Interviewer: A phenylalanine on a beta strand offers its aromatic ring to a nanobody at this site on an FeS cluster biogenesis domain-containing protein from Alkalicoccus.

The target sequence is: MDLTVTTRAADFYKNEMELTTGSSLSLFVRVGGIGSGGFSAGVFKGSPDMPYRSTETSGITFCVTEADSWYFDGMTVDYDDDIDDIVFSHSRHSDLFNPEKG

The starting nanobody is: QVQLQESGGGLVQAGGSLRLSCAASGTSGPIYSMGWYRQAPGKERELVASIDSDLNAAYADSVKGRFTISRDNAKNTVYLQMNSLKPEDTAVYYCAVIIQLGSKDYDLKRYWGQGTQVTVSS

Co-folded model of the target and the binder:
């Protein structure tokens, strides 16, 4: 899985969810308004209870199950000062993805 | 405790139809979303369709136009109508629900059903 989470995005989640080094977050595919095919990203605290892939940024482990990895492969998770929120962007698309609160 | 009861699987000829259902019980909070995944032997589990509490639905490209997801919020039940079935739709189909456990938007948990077999013969 080719998932990039920037330091700024990881720090945003760390503050919003009061996480510490060694904490995990799960990314999952949800129905959304803005997104490829009508899907969007959702987030919850903790790791999945099934096999997953992960990447680590700023001491936070970002977990994606194999079932959802198709959506996050090639994704960059960043923080955008202009909207004061997380932005998901895909390497194959010029559009920006905005997560709904999870 | 959360329980997911799936039904509606079986054997069908290519071009045929099946309707899956999944009833959720024992939920500790509102159901945030419901959906269907599938897993063929030796392959990864993949998302088929998902539907939120406002009945907005999204589908994998491979099933668009053939499958329809629907939800009965009063019964906590999700359905998948599968039309124009192909041999490549053969898989175990899993119900998945996401329950909101607390007041924070990230206090969520996903639960999985035991799966129901769908077999499409050529």
């Amino acid at each position: 899985m080719d998932l990039t989470v920037t330091t700024r995005a990881a720090d945003f989640y760390k503050n919003e969810m009061e996480l510490t080094t060694g904490s995990s977050l799960s990314l999952f595919v949800r129905v959304g308004g803005i997104g490829s095919g009508g899907f969007s990203a959702g987030v919850f605290k903790g790791s999945p209870d099934m096999p997953y892939r992960s990447t680590e940024t700023s001491g936070i482990t970002f977990c994606v199950t194999e079932a959802d990895s198709w959506y996050f492969d090639g994704m960059t998770v960043d923080y955008d000062d202009d909207i004061d929120d997380i932005v998901f962007s895909h390497s194959r698309h010029s559009d920006l993805f905005n997560p709904e609160k999870g | 405790q959360v329980q997911l009861q799936e039904s509606g699987g079986g054997l069908v000829q290519a071009g045929g139809s099946l309707r899956l259902s999944c009833a959720a019980s024992g939920t500790s909070g509102p159901i945030y979303s419901m959906g269907w995944y599938r897993q063929a032997p030796g392959k990864e589990r993949e998302l088929v369709a998902s539907i939120d509490s406002d009945l907005n639905a999204a589908y994998a490209d491979s099933v668009k136009g053939r499958f329809t997801i629907s939800r009965d919020n009063a019964k906590n039940t999700v359905y998948l109508q599968m039309n124009s079935l192909k041999p490549e739709d053969t898989a175990v189909y899993y119900c998945a629900v996401i329950i909101q456990l607390g007041s924070k938007d990230y206090d969520l948990k996903r639960y999985w059903g035991q799966g129901t077999q769908v077999t499409v013969s050529s």

Numbering runs sequentially along each chain, without an antibody scheme. How do they meet?

Designer: All structures and binding effects here are computed with a model rather than measured. The ring is target Phe28, and binder Tyr32, Ile98 and Leu108 lie against it. Beyond the binding loops, or CDRs, the nanobody's framework also takes part, with its Leu47 against target Val29 and Phe39.

Interviewer: What does the binder mutation N56T do in CDR2?

Designer: Predicted affinity decreases sharply. Binder Asn56 only grazes target Val31, yet with threonine the model finds no reliable placement for the nanobody. So faint a contact does not explain the loss.

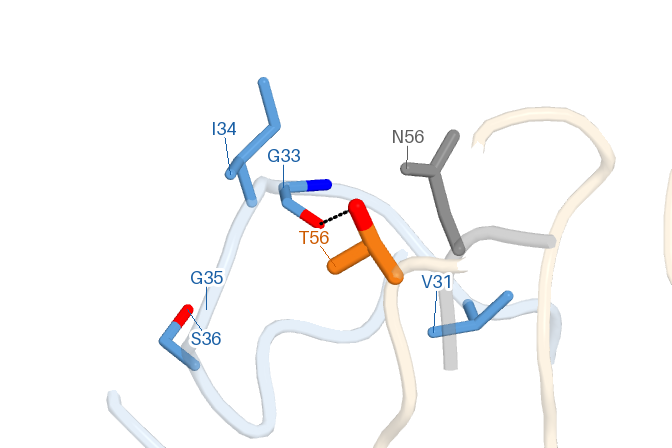
N56T is shown near target Val31, Gly33 and Ile34, with the old side chain gray, the new one orange and target residues blue. Only one of the repeated predictions is pictured each time, with dashes for its possible hydrogen bonds; the text goes by what most predictions agree on, which may be fewer bonds.

Interviewer: And R110Y, in CDR3?

Designer: It ranks about level with the parent, the best design so far, and is not kept. Binder Arg110 forms a salt bridge with target Asp68, whereas tyrosine rests against target Phe28 and Phe44. Aromatic packing may roughly offset the lost charge pair.

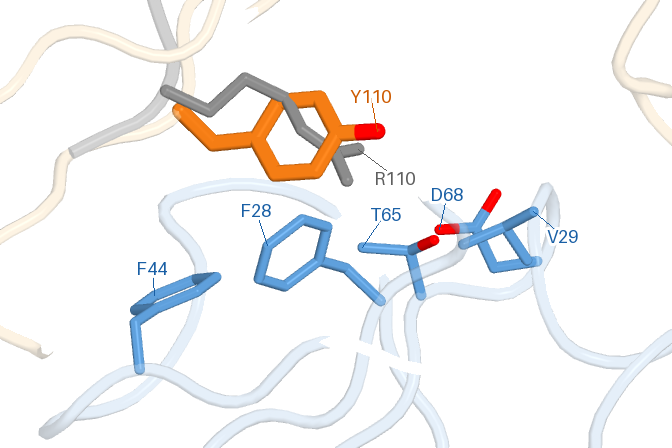
R110Y is shown with target Phe28, Phe44 and Asp68.

Interviewer: What about S33L, in CDR1?

Designer: Predicted affinity increases, and this variant becomes the parent. Binder Ser33 has no consistent partner, but leucine reaches target Phe28 and Arg30. Its greasy side chain probably fills space beside the ring and the arginine's hydrocarbon stem.

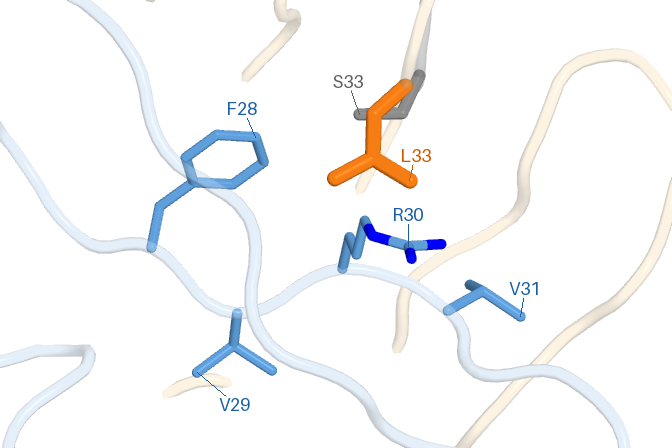
S33L is shown with target Phe28 and Arg30.

Interviewer: In the same loop, how does G29R fare?

Designer: It is far less likely to bind, by the model. Binder Gly29 makes no lasting target contact, and the arginine variant has no dependable docking. Contacts offer no explanation, though the loop may need glycine's backbone freedom.

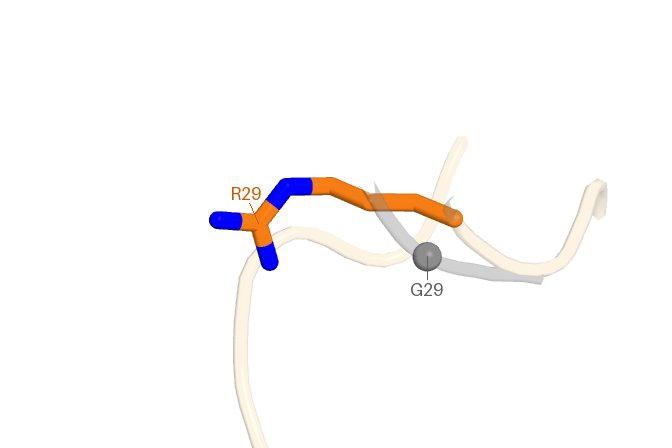
G29R is shown with no target residue near enough to draw.

Interviewer: What happens with R110Q?

Designer: This variant ranks better and is carried forward with S33L. The salt bridge to target Asp68 goes, glutamine only brushes target Thr65, and binder Tyr32 loses its packing against target Arg30. Those changes do not explain the gain, but together with R110Y they suggest the salt bridge is dispensable.

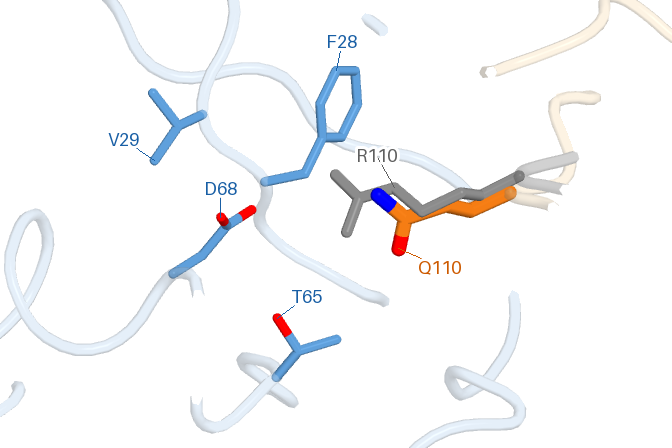
R110Q is shown with target Thr65 and Asp68.

Interviewer: And Y106R, also in CDR3?

Designer: There is a large decrease in predicted affinity. Binder Tyr106 lies against target Met17 and Lys45, and its backbone hydrogen-bonds to that lysine's backbone. With arginine, no convincing complex emerges. Losing the ring may be the cause, perhaps compounded by placing a positive charge near the lysine.

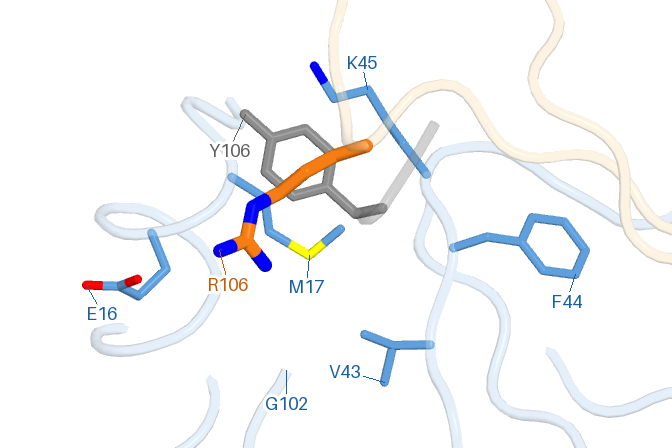
Y106R is shown with target Met17 and Lys45.

Interviewer: What does a hydrophobic residue do there, in Y106V?

Designer: It ranks far worse than the parent. Tyrosine's contacts with target Met17 and Lys45 give way to an uncertain placement. Hydrophobicity alone seems insufficient, as valine lacks the ring's reach and flat face.

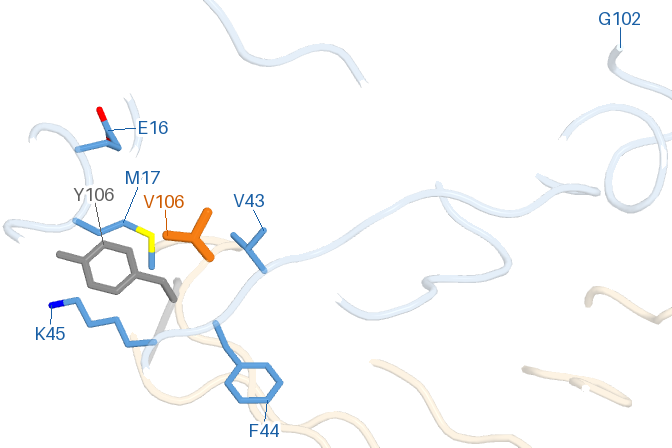
Y106V is shown with target Met17 and Lys45.

Interviewer: How about Y59E, in CDR2?

Designer: Predicted affinity is essentially unchanged, so the parent stays. Either side chain merely skims target Phe39. Nearby, binder Asp52 gains packing against target Val31 while binder Ala58 loses it, possibly an even trade.

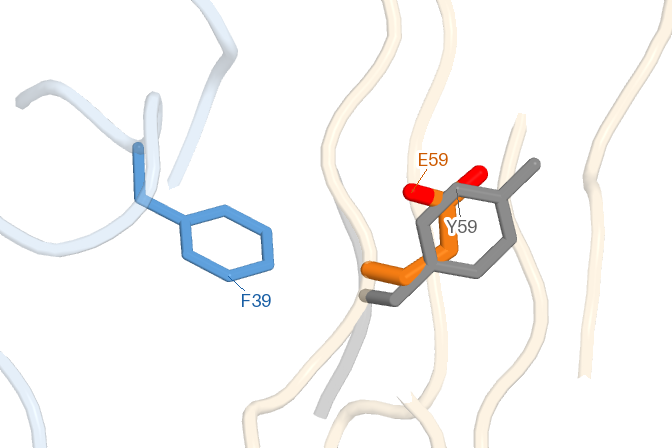
Y59E is shown with target Phe39.

Interviewer: What comes of changing that aspartate, with D52V?

Designer: The model makes binding much less likely. In the parent, Asp52 sits at the fringe of target Val31 and Gly32, and the valine variant cannot be placed with confidence. These light contacts leave the drop unexplained, although aspartate might help shape CDR2.

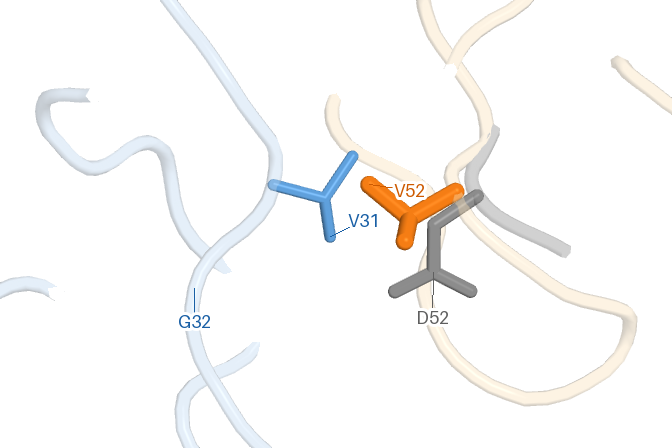
D52V is laid onto the parent's pose beside target Val31 and Gly32.

Interviewer: And N56F?

Designer: It ranks worse. Binder Asn56 lightly meets target Val31, Gly32 and Ile34, while phenylalanine keeps only the touch on Val31. Binder Leu33 and Asp52 gain packing on that valine without rescuing the variant. Since threonine also loses here, asparagine may suit the loop's turn.

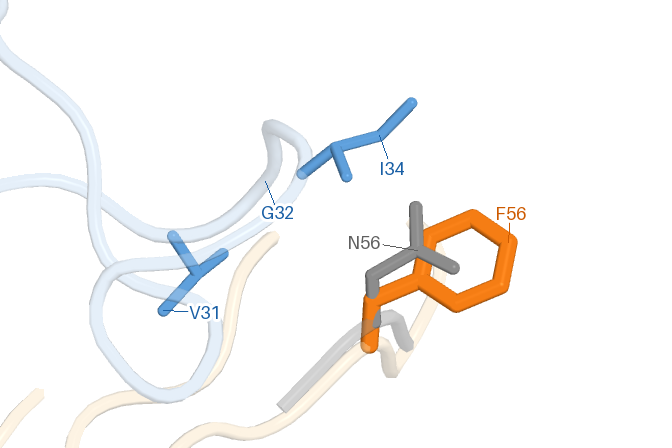
N56F is shown with target Val31, Gly32 and Ile34.

Interviewer: Back in CDR3, what does Y106S do?

Designer: Predicted affinity decreases steeply. Serine has a hydroxyl but no ring to lay against target Met17 and Lys45, and the complex becomes uncertain. Arginine, valine and serine could all make the backbone hydrogen bond in principle, so their shared defect is probably the missing aromatic packing.

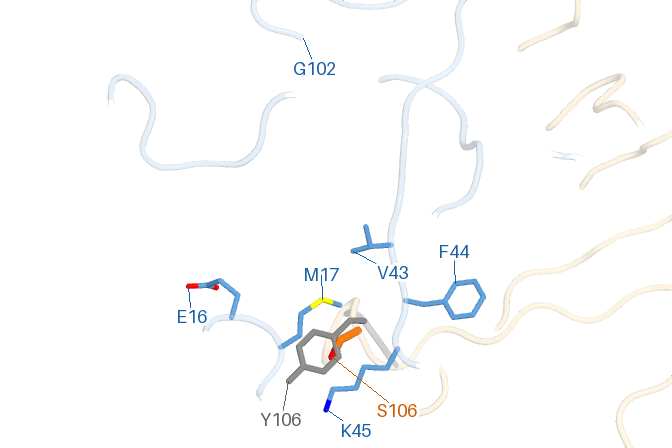
Y106S is shown with target Met17 and Lys45.

Interviewer: How does L108N compare with the parent?

Designer: It ranks far worse. Binder Leu108, in CDR3, nestles against target Phe28 and Phe44, and with asparagine the model settles on no clear arrangement. A polar amide, though similar in size, is presumably a poor partner for those rings.

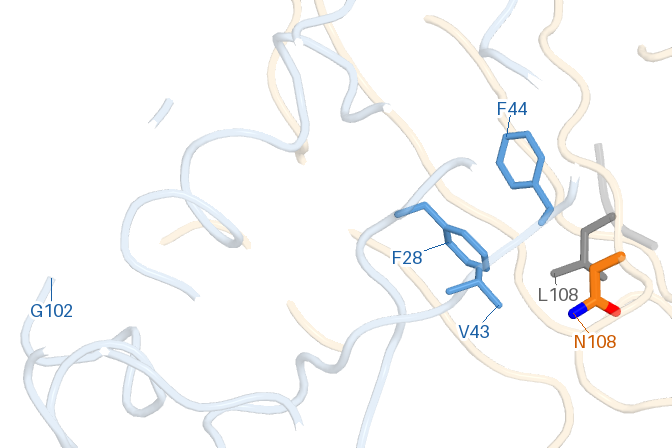
L108N is shown with target Phe28 and Phe44.

Interviewer: And D105E, in the same loop?

Designer: By the model it is about as likely to bind, and it is not adopted. Binder Asp105 just reaches target Gly102, while glutamate has no regular partner. That peripheral contact appears to matter little.

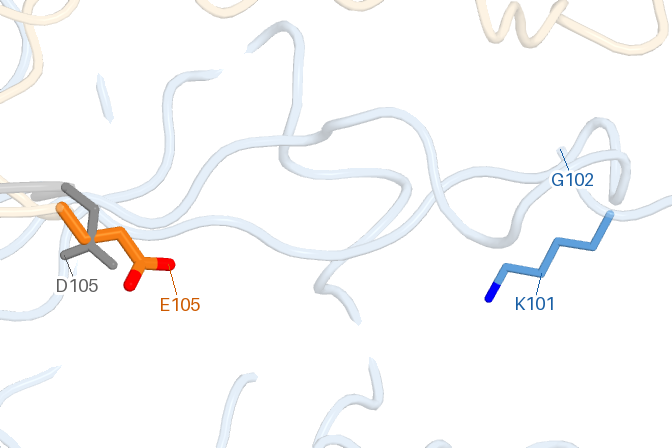
D105E is shown with target Lys101 and Gly102.

Interviewer: What about L108T?

Designer: Binding becomes far less likely in the model. Leucine's packing against target Phe28 and Phe44 gives way to no trustworthy docking. Threonine is shorter and partly polar, so it probably cannot cover the same surface.

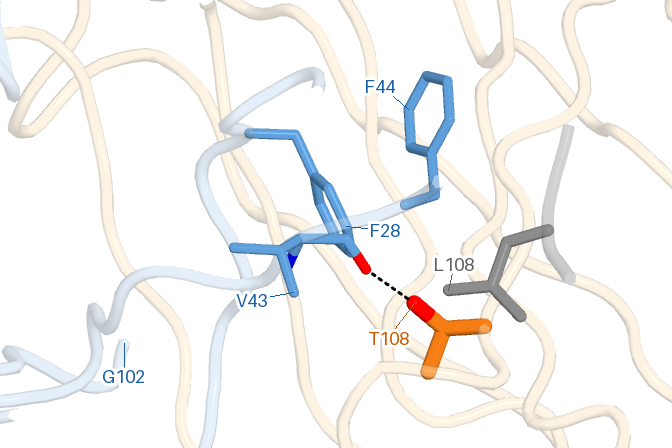
L108T is shown with target Phe28 and Phe44.

Interviewer: What does L33F do in CDR1?

Designer: Predicted affinity decreases greatly. The new phenylalanine keeps leucine's contact with target Arg30 but loses target Phe28, as do binder Tyr32 and Leu108. The bulky ring may disrupt the whole cluster, whereas serine seems too small to join it.

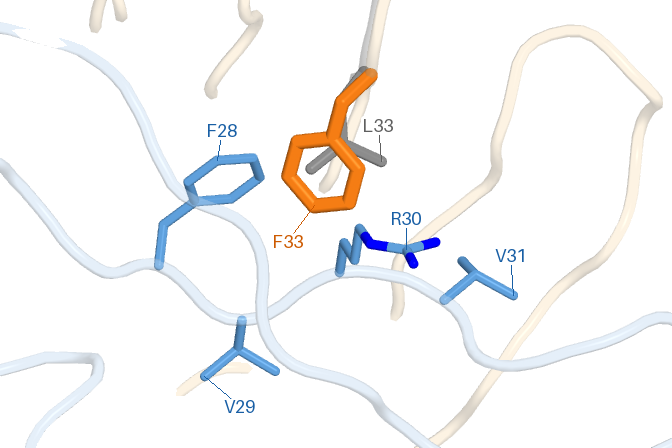
L33F is shown with target Phe28 and Arg30.

Interviewer: And S50G, in CDR2?

Designer: That variant ranks worse. Binder Ser50 lightly touches target Val31 and Phe39, and glycine retains only the former. The contact change is small, so added backbone flexibility may contribute.

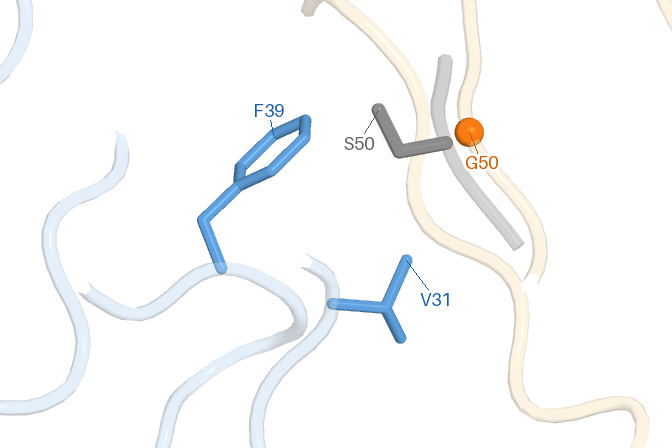
S50G is shown with target Val31 and Phe39.

Interviewer: How does L108F fare?

Designer: It ranks much worse than the parent. Phenylalanine still meets target Phe28 but loses leucine's contact with target Phe44, while binder Tyr32 gains packing on target Arg30. Taken with asparagine and threonine, this suggests the position needs leucine's shape as well as its hydrophobicity.

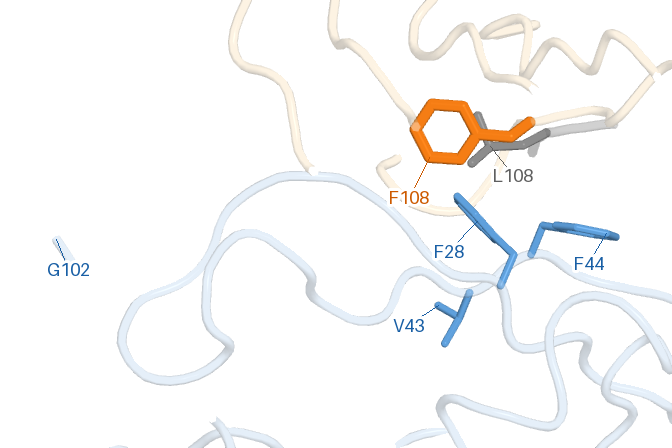
L108F is shown with target Phe28 and Phe44.

Interviewer: Which design is best overall?

Designer: The one carrying S33L and R110Q. It ranks far better than the start, and its predicted interface is confident.

Its sequence is: QVQLQESGGGLVQAGGSLRLSCAASGTSGPIYLMGWYRQAPGKERELVASIDSDLNAAYADSVKGRFTISRDNAKNTVYLQMNSLKPEDTAVYYCAVIIQLGSKDYDLKQYWGQGTQVTVSS

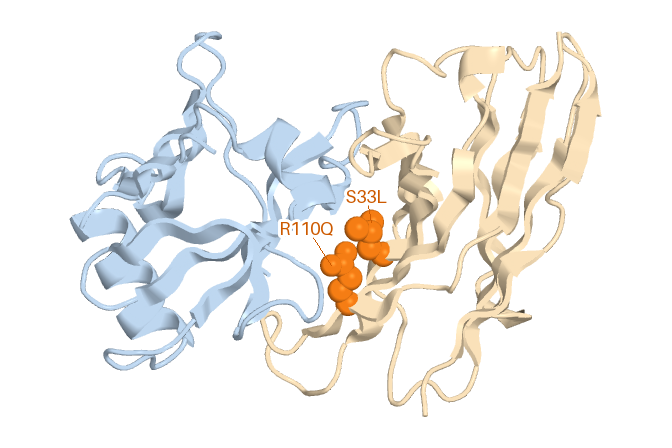
The final complex shows the target in pale blue and the binder in pale orange, with the S33L and R110Q side chains as orange spheres.

Interviewer: What does this target want from a binder?

Designer: The predictions favor closely fitted hydrophobic packing around target Phe28, supplied by binder Tyr32, Leu33, Ile98 and Leu108. Leucine is the best residue tried at binder positions 33 and 108, where phenylalanine ranks far worse. They also favor binder Tyr106 against target Met17 and Lys45, and glutamine over arginine at binder position 110.

Other modelled contacts are untested by mutation. Binder Leu47 and Ala58 cover the patch around target Phe39, binder Tyr37 hydrogen-bonds to target Asp68, binder Lys109 pairs with target Asp49, and binder Trp112 rests on target Met50.

The predictions disfavor short polar residues at binder position 108 and removal of the ring at 106. They also favor keeping binder Gly29, Ser50, Asp52 and Asn56, since a residue with little target contact can still be costly to replace.